Scientist: How does a binder grip a site where greasy helical surface lies beside acidic side chains and an exposed strand edge? The target is a bacterial DUF1902 domain-containing protein, and the minibinder has 71 residues.

Target sequence: MKRTFFVRAVWDAEAKIFYSESDIEGLHIEASSVDAFEEVMFDAAIDLIVANHMSAADLADTPMRELIPAILWERPVGAPAAA

Starting binder: SPGWRHTLTAEHFAKLVGLIRELARRGKAEKARWVYAPFQRPRRMIAGDPALRREIAGETREAEAIHRALQ

Colleague: The starting binder pairs a short strand with that edge and lays two helices against the helical surface. All structures and binding outcomes here come from computation, not measurement.

Scientist: Compare each mutant with the incumbent, the best design so far. Binder T7 rests on target H28, and binder M45 on target D43 and A44. Would binding suffer with T7R and M45L?

Colleague: No, it is predicted to hold steady, so neither is kept. R7 pairs backbones with target H28, while L45 keeps methionine's partners and adds target V40. Leucine seems an adequate nonpolar replacement.

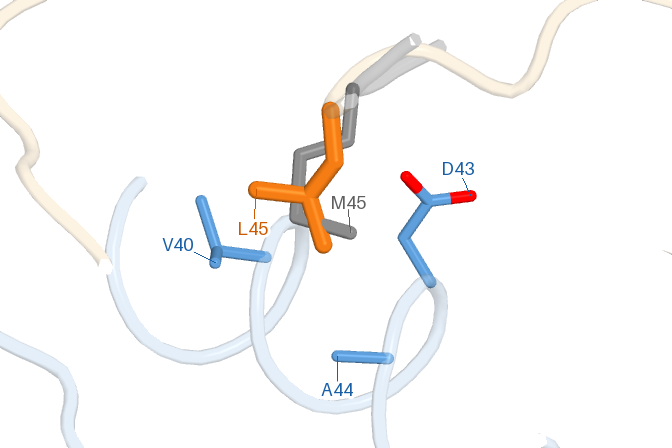
Binder M45L, with the old side chain gray, the new one orange, and target V40, D43 and A44 blue. The close-ups each come from a single predicted structure, whose polar contacts are dashed; some don't hold up in repeat predictions, and the text doesn't count them.

Scientist: In the binder's strand, W4 touches target A31. Sort W4Y into stronger binder, weaker binder or no change.

Colleague: No predicted change, so W4 stays. Tyrosine touches target A31 and V40, suggesting that either aromatic ring can cover this patch.

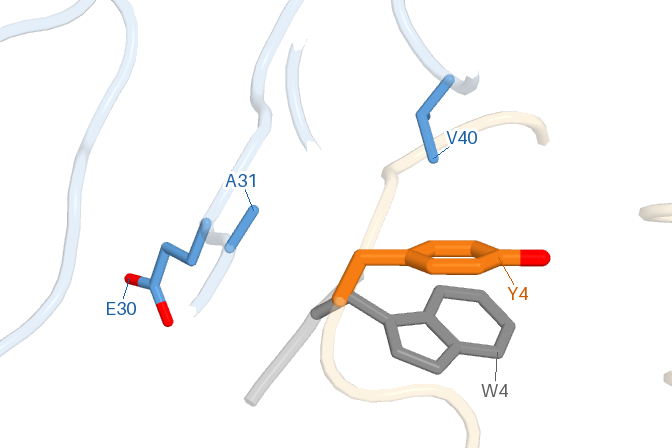
Binder W4Y beside target E30, A31 and V40.

Scientist: Further along that strand, H6 only grazes target H28 and V40. What happens to affinity with H6V?

Colleague: Predicted affinity rises, and this mutant becomes the incumbent. Valine settles against target V40, although binder T7, L8 and L16 lose some packing. A compact, branched side chain probably suits both the strand and its nonpolar neighbor.

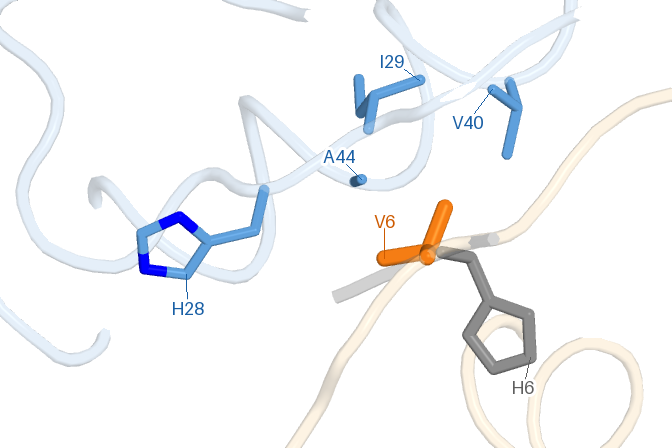
Binder H6V among target H28, I29, V40 and A44.

Scientist: L19, in the binder's first helix, meets target V50, A56 and L59; P38, in its second, meets target D47. Do L19M and P38V push affinity up or down?

Colleague: Up, in the model, and both carry forward. M19 touches target V50, A51, S55 and L59, and V38 touches target D47 and V50. Binder H12 gains a hydrogen bond to target D47, and binder R41 a salt bridge to target D43. Fuller packing or removing a helical proline could help, but neither substitution is isolated.

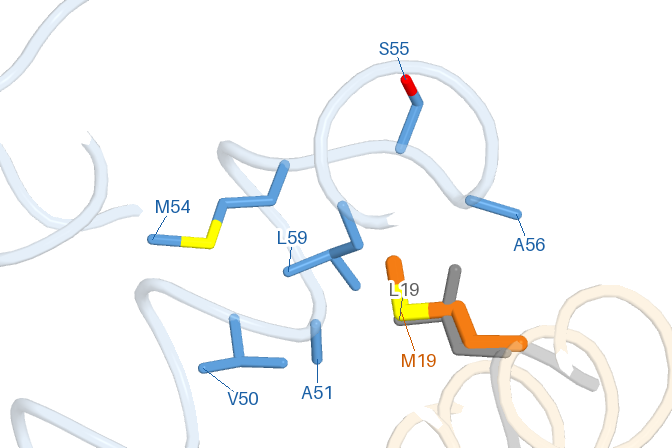
Binder L19M with target V50, A51, M54, S55, A56 and L59.

Scientist: Binder loop residue K28 touches target A60, and binder R41 has that bridge to D43. Are K28M and R41N expected to increase affinity?

Colleague: No change is expected, and the incumbent stands. M28 still touches target A60, while N41 hydrogen-bonds to target D47 and the D43 backbone. Those bonds may offset the lost salt bridge.

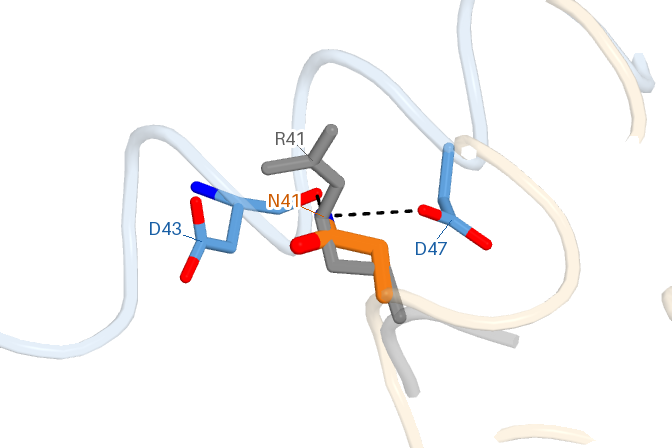
Binder R41N near target D43 and D47.

Scientist: M45, in the binder's second helix, now lies against target V40, D43 and A44. Would M45V hurt binding?

Colleague: No, modelled binding holds steady, and M45 stays. Valine scarcely reaches target V40, so methionine's full length appears dispensable, though new packing elsewhere may compensate.

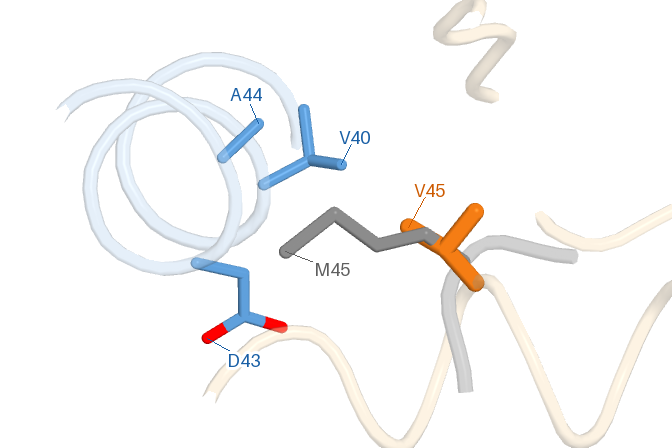
Binder M45V opposite target V40, D43 and A44.

Scientist: In the same helix, K31 hydrogen-bonds to the target backbone at L59 and T62 and lies against L59, M64 and L67. Binder P42 touches target D47. Is K31L with P42K stronger, weaker or unchanged?

Colleague: Far weaker by prediction, so it is dropped. The model cannot place this binder reliably, leaving no new contacts to interpret. Leucine cannot make lysine's side-chain hydrogen bonds, which may matter, but P42K could also be responsible.

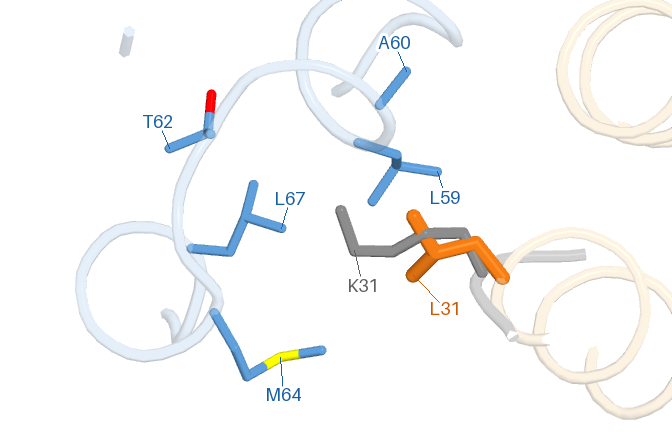
The binder's K31L site with target L59, A60, T62, M64 and L67.

Scientist: G3, in a binder loop, hydrogen-bonds through its backbone to target S32. What does G3S do to affinity?

Colleague: Computed affinity holds steady, and G3 remains. Serine keeps the same bonds, which presumably need no side chain. Binder R44 gains a salt bridge to target E39 without evident benefit.

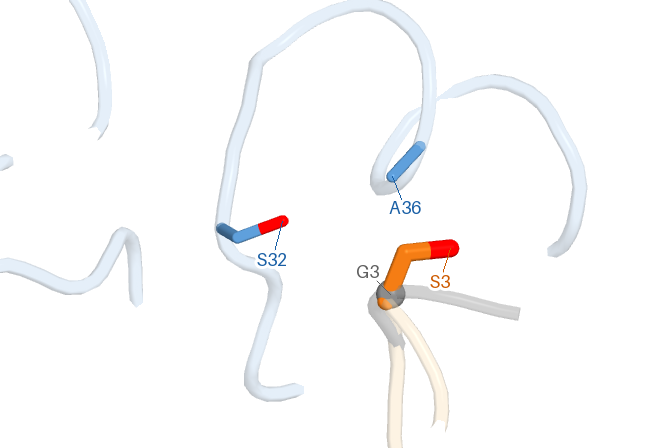
Binder G3S beside target S32 and A36.

Scientist: Binder V38 sits against target D47 and V50. Would you say V38W moves affinity up or down?

Colleague: Neither direction, the prediction says, so V38 stays. Tryptophan also reaches target D43 and I46, while binder K15 and R41 lose some packing. The gains and losses may cancel.

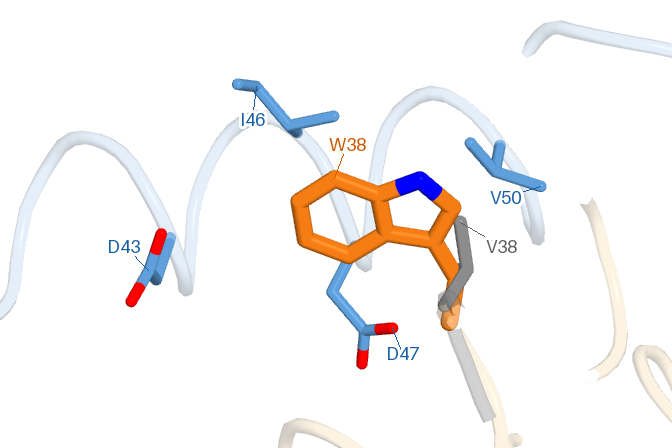
Binder V38W with target D43, I46, D47 and V50.

Scientist: Back to binder M45, over target V40, D43 and A44. Is M45S expected to raise affinity?

Colleague: No, a decrease is expected, and the incumbent stands. Serine hydrogen-bonds to target D43 but gives up the packing. Since leucine and valine are tolerated, nonpolar character probably matters more here than length.

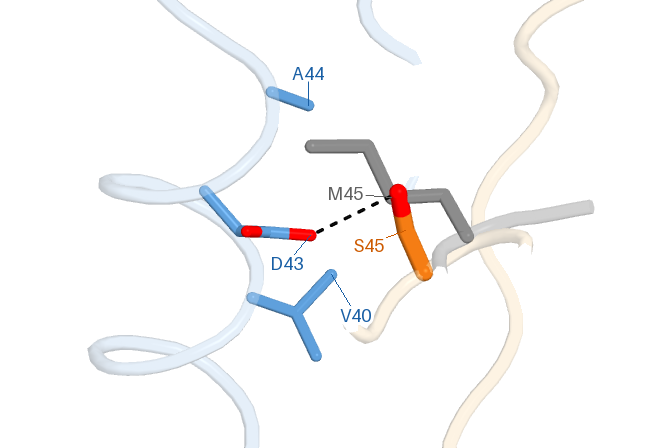
Binder M45S near target V40, D43 and A44.

Scientist: Binder K31 bonds to the target backbone at L59 and T62, and binder P42 rests on target D47. Would binding suffer with K31M and P42R?

Colleague: Yes, predicted binding suffers greatly, and both are discarded. M31 touches target L59 and M64 without those hydrogen bonds. R42 forms a salt bridge with target D47, while contacts around the binder's strand are lost. Losing lysine's amine is again a plausible cause, but again position 42 changes too.

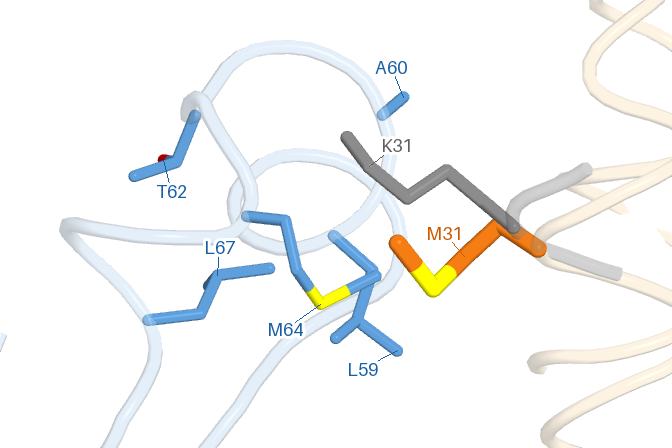
Binder K31M among target L59, A60, T62, M64 and L67.

Scientist: Binder R41 pairs with target D43, next to binder P42 on target D47. Which bin takes R41K with P42N: stronger, weaker or no change?

Colleague: Weaker, as modelled, so neither is kept. K41 bridges both target aspartates, and N42 hydrogen-bonds to D47. However, binder H12 loses its bond to that aspartate, and binder W4 and V6 lose some packing. The new polar contacts may come at the expense of fit elsewhere.

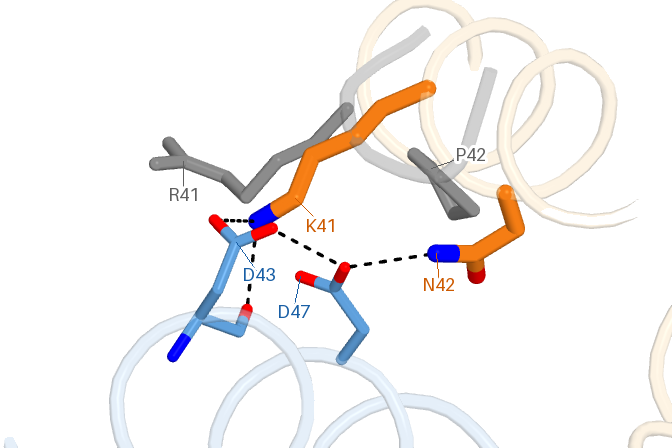
Binder R41K and P42N facing target D43 and D47.

Scientist: Binder V6 now nestles against target V40 and A44. What happens to affinity with V6I?

Colleague: Predicted affinity falls, so V6 stays. Isoleucine touches target I29 and V40 but loses A44. With histidine also inferior to valine, this spot seems to prefer a small nonpolar group.

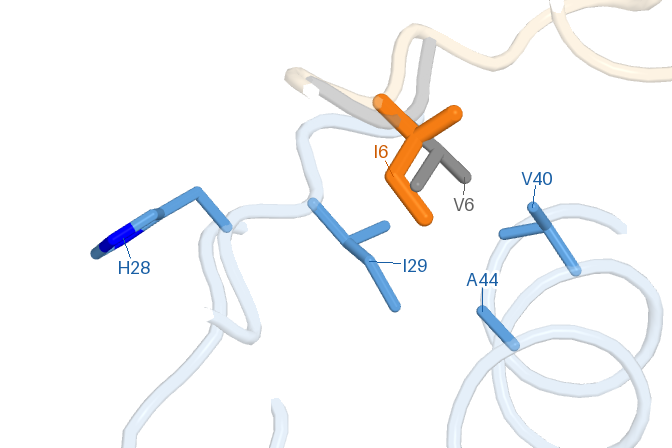
Binder V6I with target H28, I29, V40 and A44.

Scientist: W34, in the binder's second helix, spans target V50, L59 and M64. In your view, does W34L push affinity up or down?

Colleague: Neither way, by computation, and W34 remains. Leucine keeps only target M64, suggesting that the large ring contributes less than its reach implies.

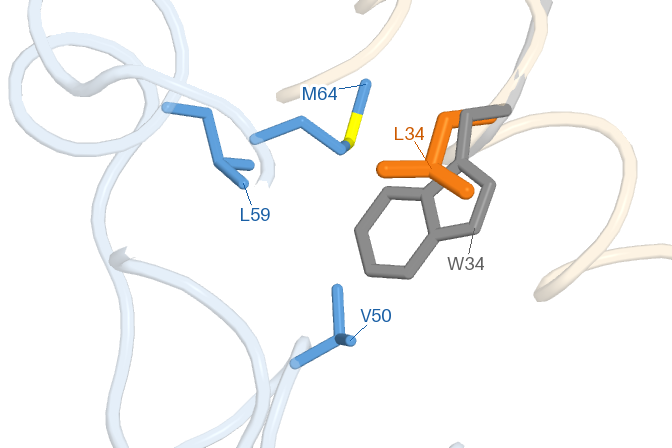
Binder W34L beside target V50, L59 and M64.

Scientist: Binder M19 touches target V50, A51, S55 and L59, and binder P42 touches target D47. Should M19L with P42S increase affinity?

Colleague: Yes, an increase is expected, and this becomes the incumbent. L19 recovers its starting contacts with target V50, A56 and L59. S42 hydrogen-bonds to target D47 through both backbone and side chain, while binder H12 loses its bond there. Serine offers an amide hydrogen and a hydroxyl that proline lacks, which may suit the carboxylate, although leucine could share the credit.

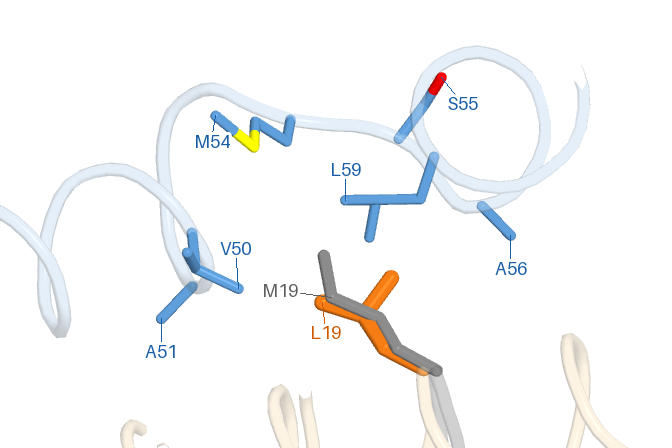
Binder M19L among target V50, A51, M54, S55, A56 and L59.

Scientist: Binder T7 pairs backbones with target H28, and binder W34 covers target V50, L59 and M64. Would T7G with W34F harm binding?

Colleague: No, it is predicted to hold steady, leaving the incumbent in place. G7 preserves the pairing, and F34 retains target V50 and M64. Neither original side chain appears essential.

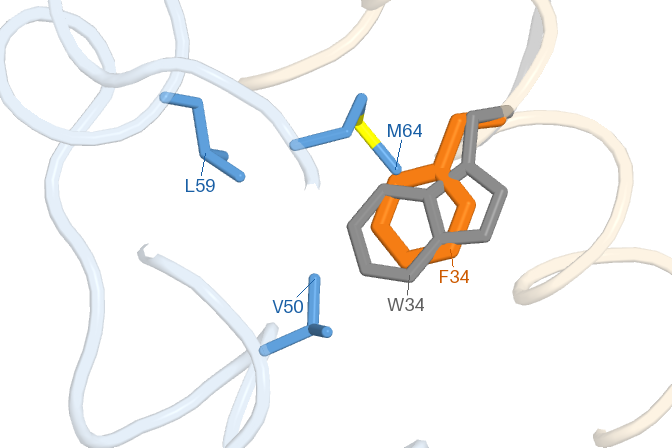
Binder W34F near target V50, L59 and M64.

Scientist: Which design ranks best overall?

Colleague: The one carrying H6V, P38V and P42S, with leucine back at position 19. It is predicted to bind far better than the start, with a confidently modelled interface.

Final binder: SPGWRVTLTAEHFAKLVGLIRELARRGKAEKARWVYAVFQRSRRMIAGDPALRREIAGETREAEAIHRALQ

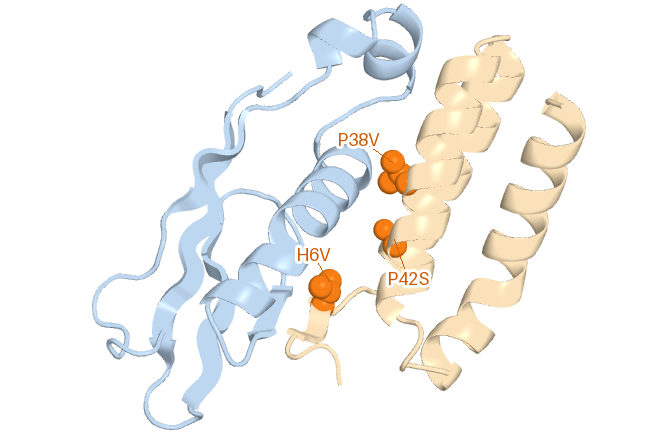
The final complex, with the target pale blue, the binder pale orange, and side chains that differ from the start as orange spheres.

Scientist: So what does this target want from a binder?

Colleague: The predictions favor backbone pairing from binder positions 3, 5 and 7 to target S32, E30 and H28, with an aromatic ring at binder position 4 and valine at 6. Nonpolar binder residues at 16, 19, 23, 34, 35 and 38 cover the target around V50 and L59, and another at 45 faces target V40. Target D43 and D47 are met by hydrogen-bond donors, R41 and S42 in the best binder, while binder K31 reaches the target backbone at L59 and T62.

The predictions argue against isoleucine at binder position 6, serine at 45, and R41K with P42N. Above all, they disfavor a nonpolar residue at 31 combined with a long, positive one at 42. Extra bulk at 38 brings no predicted gain despite touching more of the target.